# Changing an antibody Fv against a Rhizobium glycine/D-amino acid oxidase-like deaminating enzyme

Target: MALHLWTKPVTVEARATGGRIRIPSPDRALEYMMNEWPTLEEGQAYKEAKQAMLDAAEGNIDPESARQAFIAALEEGEVYVFDK

Starting Fv, numbered sequentially along each chain: VH: EVQLQESGPSLVKPSQTLSLTCSVTGDSVDRGIWSWIRKFPGNKLEYMGYIHYDGSTYYHPSLKSRISITRDTSKNQYYLQLNSVTTEDTATYYCASEDEMVWGAGTTVTVSS VL: DIVLTQSPATLSVTPGDSVSLSCRASQSITENLHWYQQKSHESPRLLIKYTDELASGIPSRFSGSGSGTDFTLSINSVETEDFGMYFCQQDYDRPWTFGGGTKLEIK

A model of the two together, with the target as the first chain:
């Protein structure tokens, strides 16, 4: 897997623990979506972001486009994003 | 640039309620996370609690029975109320933006007879 | 509660010395460790966030390292404006906590 860092990480709130989570790359975003997503609901933005993270790992999508897709999924899931 | 300023009394008698105001400019209190932190004599720092963008709150367990954090979005202010104070509540009180990780100037409150 | 233990409590140095300040967590906090400086009569100022990310406007002589439970703030060639209190802070889990502080003072 290619580990490409976003120029600007995505930082989110973990409401269960009160912590902040810095997500610096598509690979880490995919791990977050698969392992730490706060709901069981998978809306359209979630599905598109998951595909975008997989595409980024293969070099098939612009990194900033992948970042924006991830933010859209976070907003759909009502996860608070610091410093969009 | 977010700026925060604490205001309130500098002296409170034991058993009374401490009330402080944080006035915020450069950002809105209806977004982000806004906290109250205090520094005791001897340089010990304690997060007292915070209020979220959606109005929900978290309070330190040791203060839970006597603390209240509220906000007034029309004034862009948020507030600390600490009931039944004792001399052990003497401290410098700070408000802070957790999104920007920026603190106000602080206000020293002495609890004394 | 996650306890952050800072050492030493006091560090006396001459300007130009390089120093390291330690912060140790009672359990893993991943990278969720931030460093603040507080000078006399001032509010705390953020130096380092998330272990090693230098805050805006902070001189490059400050750096941070570590992970999990052991964290270090390093100051390369201490300047006179660097004397004061240094606190580590975690936001991995509630309640969010601070270390007891290290006082950096002139020898």
């Amino acid at each position: 897997m290619a580990l490409h860092l976003w120029t600007k990480p995505v930082t989110v709130e973990a409401r269960a623990t009160g912590g902040r989570i810095r997500i610096p790359s598509p690979d880490r975003a995919l791990e977050y979506m698969m392992n730490e997503w706060p709901t069981l609901e998978e809306g359209q933005a979630y599905k598109e972001a998951k595909q975008a993270m997989l595409d980024a790992a293969e070099g098939n999508i612009d990194p900033e486009s992948a970042r924006q897709a991830f933010i859209a999924a976070l907003e759909e899931g009502e996860v608070y994003v610091f410093d969009k | 640039e977010v700026q925060l300023q604490e205001s309130g009394p500098s002296l409170v008698k034991p058993s009374q309620t401490l009330s402080l105001t944080c006035s915020v400019t450069g950002d809105s209190v209806d977004r982000g996370i806004w906290s109250w932190i205090r520094k005791f004599p001897g340089n010990k720092l304690e997060y007292m609690g915070y209020i979220h963008y959606d109005g929900s709150t978290y309070y330190h367990p040791s203060l839970k029975s006597r603390i209240s954090i509220t906000r007034d979005t029309s004034k862009n202010q948020y507030y600390l109320q600490l009931n039944s104070v004792t001399t052990e509540d003497t401290a410098t009180y700070y408000c802070a933006s957790e999104d920007e990780m920026v603190w106000g100037a602080g206000t020293t409150v002495t609890v004394s007879s | 509660d996650i306890v952050l233990t800072q050492s030493p409590a006091t560090l006396s140095v001459t300007p130009g010395d390089s120093v390291s300040l330690s912060c140790r967590a009672s359990q893993s906090i991943t990278e969720n460790l931030h460093w603040y400086q507080q000078k006399s009569h001032e509010s705390p100022r953020l130096l380092i966030k998330y272990t090693d990310e230098l805050a805006s406007g902070i001189p490059s002589r400050f750096s941070g390292s570590g992970s999990g439970t052991d964290f270090t703030l390093s100051i390369n060639s201490v300047e006179t404006e660097d004397f004061g209190m240094y606190f580590c802070q975690q936001d991995y889990d509630r309640p969010w906590t601070f270390g007891g502080g290290t006082k950096l003072e002139i020898k």

Every structure here is predicted, and every effect comes from a computed interface score rather than a measurement.

## Step 1: heavy G32->D, heavy D54->E, light D93->L

These changes are inferior by the score to the starting design, which remains the baseline. In the baseline, heavy G32 (CDR-H1) hydrogen-bonds through its backbone to target Y80, heavy D54 (CDR-H2) forms a salt bridge with target R15, and light D93 (CDR-L3) grazes target T17. The variant has no reliable pose, so its contacts cannot explain the decline.

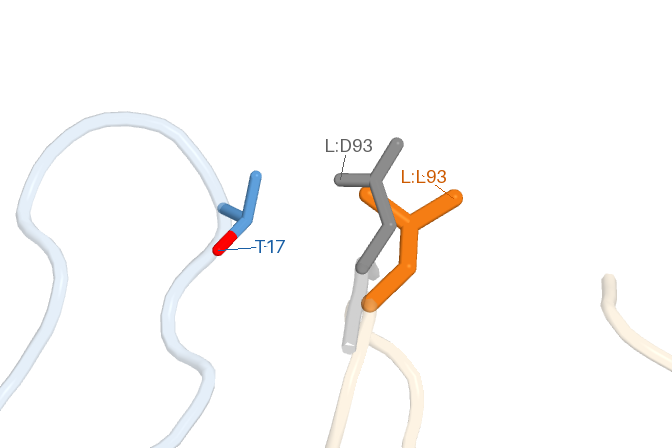
Light D93->L near target T17, with the old side chain gray, the new one orange and target residues blue. These views use one predicted model apiece and draw its polar contacts as dashes; the text follows the consensus of the predictions, so the two can differ.

## Step 2: heavy H52->R, heavy E98->R, light E31->D

The score is about level, and the baseline stays. Heavy R52 turns a hydrogen bond with target E13 into a salt bridge, but sits near positive target R15. Heavy R98 (CDR-H3) trades a salt bridge with target R20 for packing on R20 and F82 and a hydrogen bond to the G18 backbone. Light D31 (CDR-L1) still pairs with target R22. Heavy Y53 and D54 lose their polar contacts, so gains and losses may cancel.

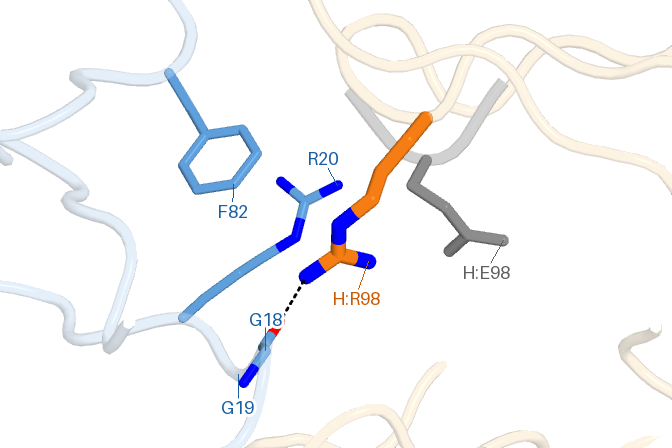
Heavy E98->R with target G18, G19, R20 and F82.

## Step 3: heavy Y53->F, heavy D54->G, light D91->L

By the score this set is inferior, and it is dropped. It removes the heavy Y53 hydroxyl, a hydrogen-bond partner for target E13 and R15, and the carboxylates that pair with target R15 and R20. Losing so many polar partners plausibly hurts, though no dependable pose emerges.

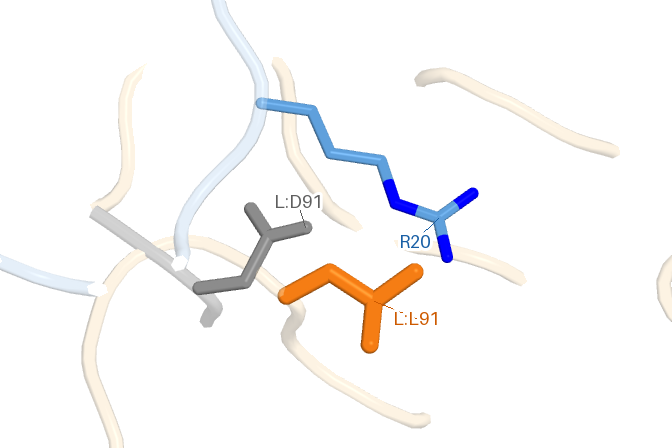
Light D91->L with target R20.

## Step 4: heavy Y53->M, heavy D99->T, light R94->K

The result is far inferior and is discarded. In the baseline, heavy Y53 packs against target Y80, heavy D99 hydrogen-bonds to Y80 and lies against both it and F82, and light R94 rests on target T17 and G18. The variant's placement is too uncertain to show which replacement matters.

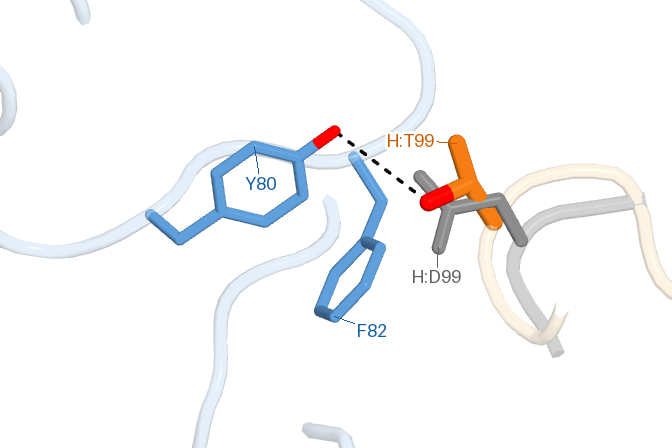
Heavy D99->T with target Y80 and F82.

## Step 5: heavy D54->T, heavy E98->R, heavy M101->Y

The score rates this combination far inferior, leaving the baseline in place. Two acids that pair with target R15 and R20 disappear, and a ring replaces heavy M101 (CDR-H3), which only brushes R20. No trustworthy pose results. R98 is tolerated in step 2, so it is unlikely to be the sole cause.

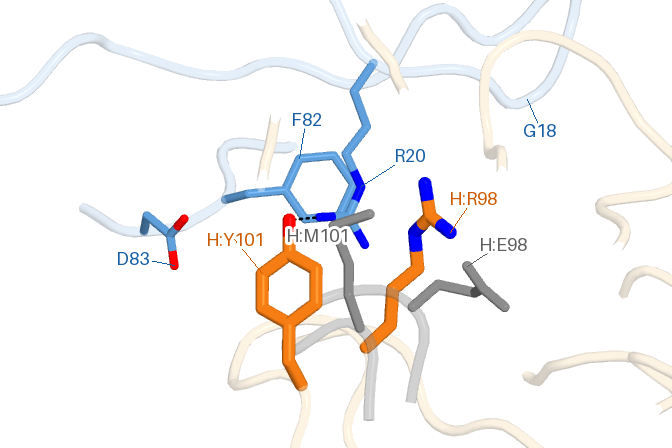
Heavy E98->R and M101->Y with target G18, R20, F82 and D83.

## Step 6: heavy I33->M, heavy H52->R, heavy E98->R

This variant is superior by the score and becomes the baseline. Heavy I33 (CDR-H1) packs only on target F82, whereas the longer, flexible M33 also reaches Y80 and E13. The two arginines repeat their step 2 contacts, and heavy Y53 and D54 again lose their polar ones. The comparison suggests that methionine helps, although the two steps also differ at light 31.

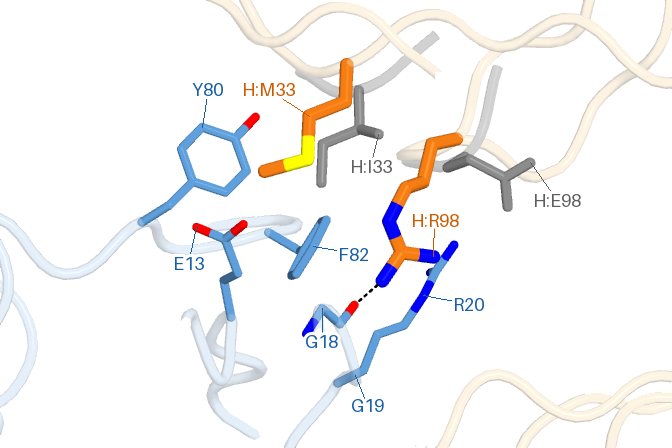
Heavy E98->R and I33->M with target E13, G18, G19, R20, Y80 and F82.

## Step 7: heavy G32->D, heavy R52->H, heavy R98->D

An inferior score rules these changes out. Heavy D32 adds a hydrogen bond to target Y80, and heavy D54 regains target R15. However, heavy H52 has only a hydrogen bond in place of the salt bridge to target E13, and the short heavy D98 keeps just its backbone bond to target R20. The arginines' reach may outweigh their awkward proximity to positive target residues.

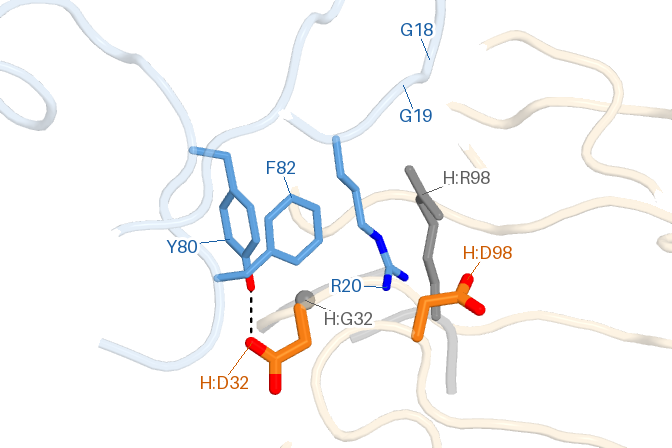
Heavy R98->D and G32->D with target G18, G19, R20, Y80 and F82.

## Step 8: heavy G32->K, heavy Y53->H, light E31->D

The score finds this set superior, and all three changes carry forward. Heavy H53 keeps a ring against target Y80. Heavy K32 loses the backbone bond to Y80, light D31 now only skims target R22, and heavy M33 slips off target E13 and F82. These contacts do not account for the gain.

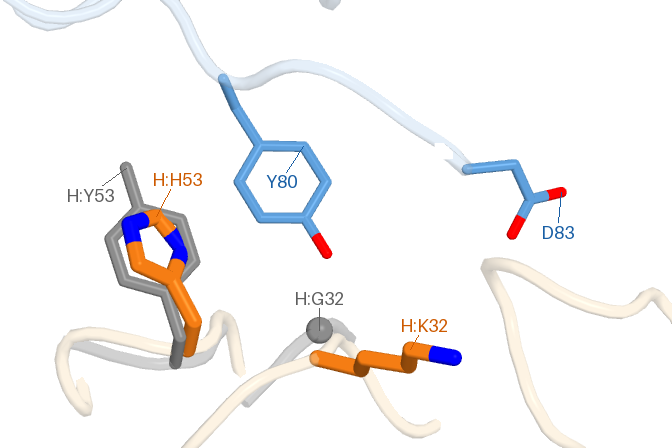
Heavy Y53->H and G32->K with target Y80 and D83.

## Step 9: heavy K32->I, light Y92->F

The pair is inferior by the score and is not kept. Heavy I32, like the lysine, hardly meets target Y80, and light F92 (CDR-L3) retains the backbone bond to target T17. A charge and a hydroxyl are gone, but the contacts offer no explanation.

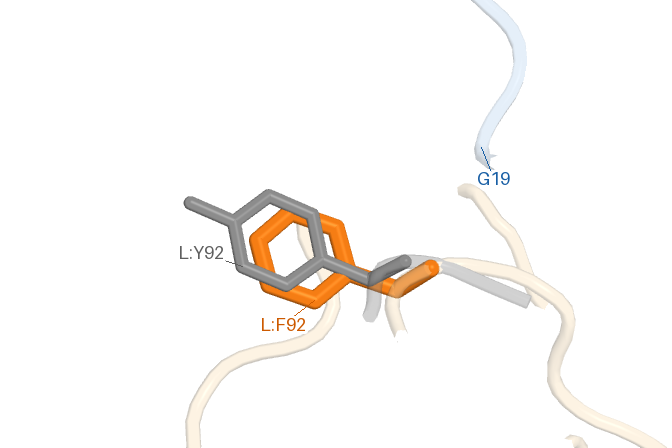
Light Y92->F with target G19.

## Step 10: heavy R52->H, heavy H53->Y, heavy R98->D

Far inferior by the score, this variant is set aside. Heavy Y53 packs on target Y80 as histidine does, and heavy H52 gives up the salt bridge to target E13. Heavy D98 gains one with target R20 but loses packing there and the bond to the G18 backbone. As in step 7, removing both arginines appears costly, even with better charge matching at R20.

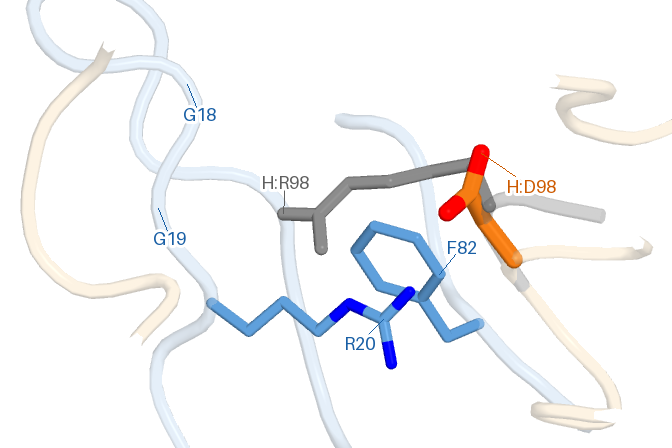
Heavy R98->D with target G18, G19, R20 and F82.

## Step 11: heavy Y50->E, heavy D99->V, light D93->F

These changes score as far inferior, so the baseline holds. Heavy Y50 (CDR-H2) lies at the edge of target G18, and light D93 packs on target T17. Valine cannot reproduce the side-chain hydrogen bonding of heavy D99, a partner of target Y80. That loss may contribute, but the pose is unresolved.

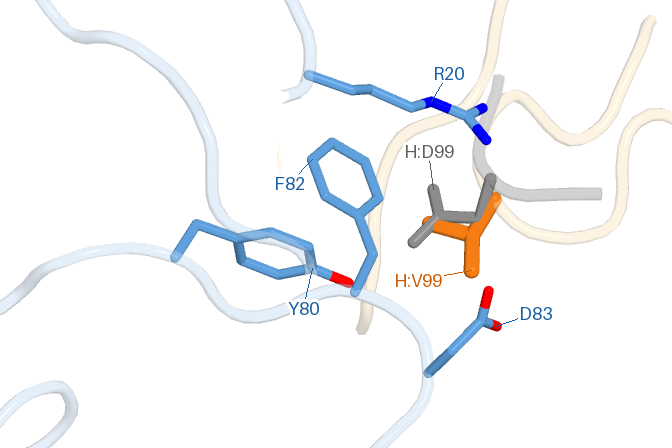
Heavy D99->V with target R20, Y80, F82 and D83.

## Step 12: heavy M101->Y, light N32->L

The outcome is superior by the score, making this the new baseline. Heavy Y101 keeps methionine's packing on target R20 and adds a hydrogen bond, while heavy R98 stops packing there. Light L32 (CDR-L1) forfeits asparagine's bond to the R20 backbone. Tyrosine's ring and hydroxyl suit an arginine and may explain the gain, though neither change is tested alone.

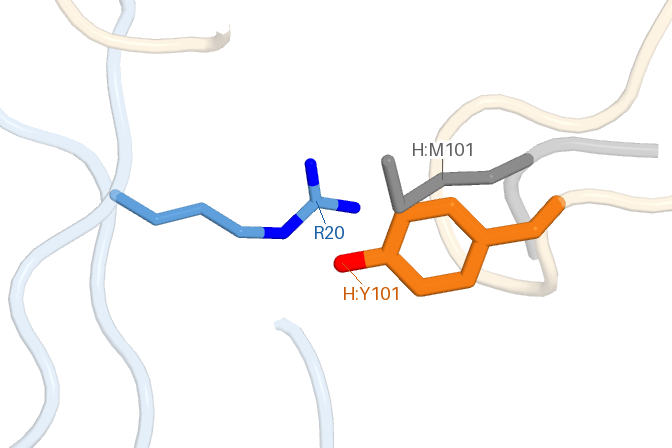
Heavy M101->Y with target R20.

## Step 13: heavy R31->G, heavy D99->Y

By the score the pair is far inferior, and it is rejected. Heavy 31 (CDR-H1) has little target contact either way. Heavy Y99 still packs on target Y80 and F82, but hydrogen-bonds to the F82 backbone instead of Y80. Threonine, valine and tyrosine at heavy 99 all accompany large declines, suggesting that aspartate's size and bonding fit this spot.

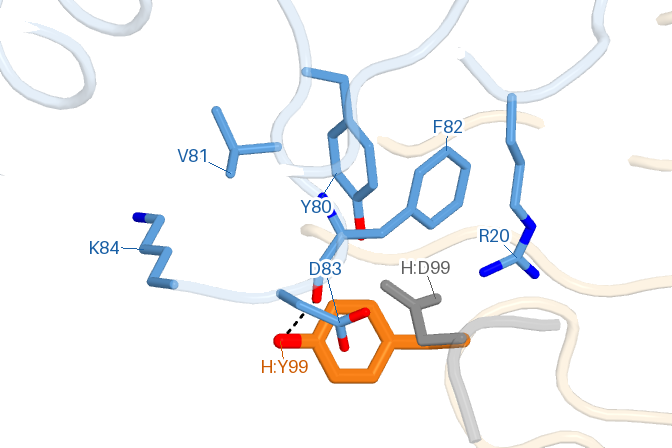
Heavy D99->Y with target R20, Y80, V81, F82, D83 and K84.

## Step 14: heavy R31->E, heavy T57->A, light D93->L

The score is essentially unchanged, and the baseline is retained. Heavy 31 stays marginal to target Y80, heavy 57 (CDR-H2) makes no lasting contact, and light L93 packs on target T17 just as aspartate does. These positions seem tolerant of the substitutions, even a charge reversal.

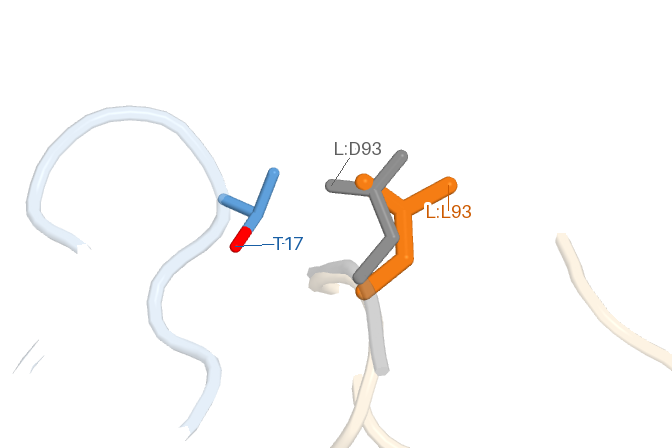
Light D93->L with target T17.

## Step 15: heavy K32->W, heavy M33->L

This pair proves far inferior by the score and is dropped. Heavy W32 makes scant contact with target Y80 despite its bulk. Branched heavy L33 keeps Y80 but loses target F82, and light Y92 loses its backbone bond to target T17. New contacts elsewhere, including hydrogen bonds to target E13 and D83, apparently fail to compensate.

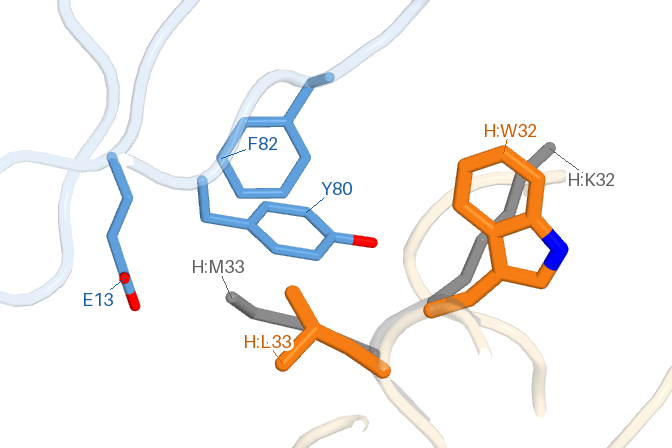
Heavy M33->L and K32->W with target E13, Y80 and F82.

## The resulting design

The best design comes from step 12. It carries heavy G32->K, I33->M, H52->R, Y53->H, E98->R and M101->Y, with light E31->D and N32->L. It is far superior to the start by the score, and its predicted interface is moderately confident.

Final Fv: VH: EVQLQESGPSLVKPSQTLSLTCSVTGDSVDRKMWSWIRKFPGNKLEYMGYIRHDGSTYYHPSLKSRISITRDTSKNQYYLQLNSVTTEDTATYYCASRDEYVWGAGTTVTVSS VL: DIVLTQSPATLSVTPGDSVSLSCRASQSITDLLHWYQQKSHESPRLLIKYTDELASGIPSRFSGSGSGTDFTLSINSVETEDFGMYFCQQDYDRPWTFGGGTKLEIK

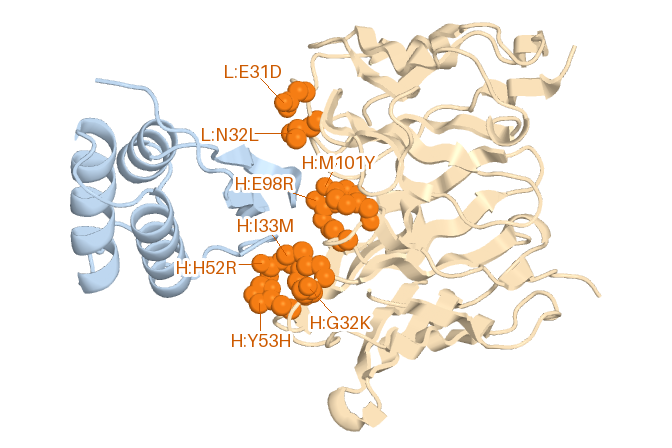
The final complex, with the target pale blue, the binder pale orange and side chains that differ from the start as orange spheres.

## What the predictions favor

At the target's loop residues Y80 and F82, the predictions favor flexible methionine at heavy 33, a ring at heavy 53 and aspartate at heavy 99.

The target's strand arginines suit acids and tyrosines. Target R20 meets light D91, light Y50 and heavy Y101, while target R22 meets light D31, E53 and Y50. Long arginines at heavy 52 and 98 reach target E13 and the G18 backbone, respectively. Light Y92, D93, R94 and W96 cover target T17 and G18, partly through backbone hydrogen bonds.

The predictions argue against replacing heavy D99, shortening both heavy arginines, or combining heavy W32 with L33. Replacing heavy D54 also goes poorly each time, although its salt bridge is absent from the best design. Because changes always come in groups, these preferences are inferences rather than isolated effects.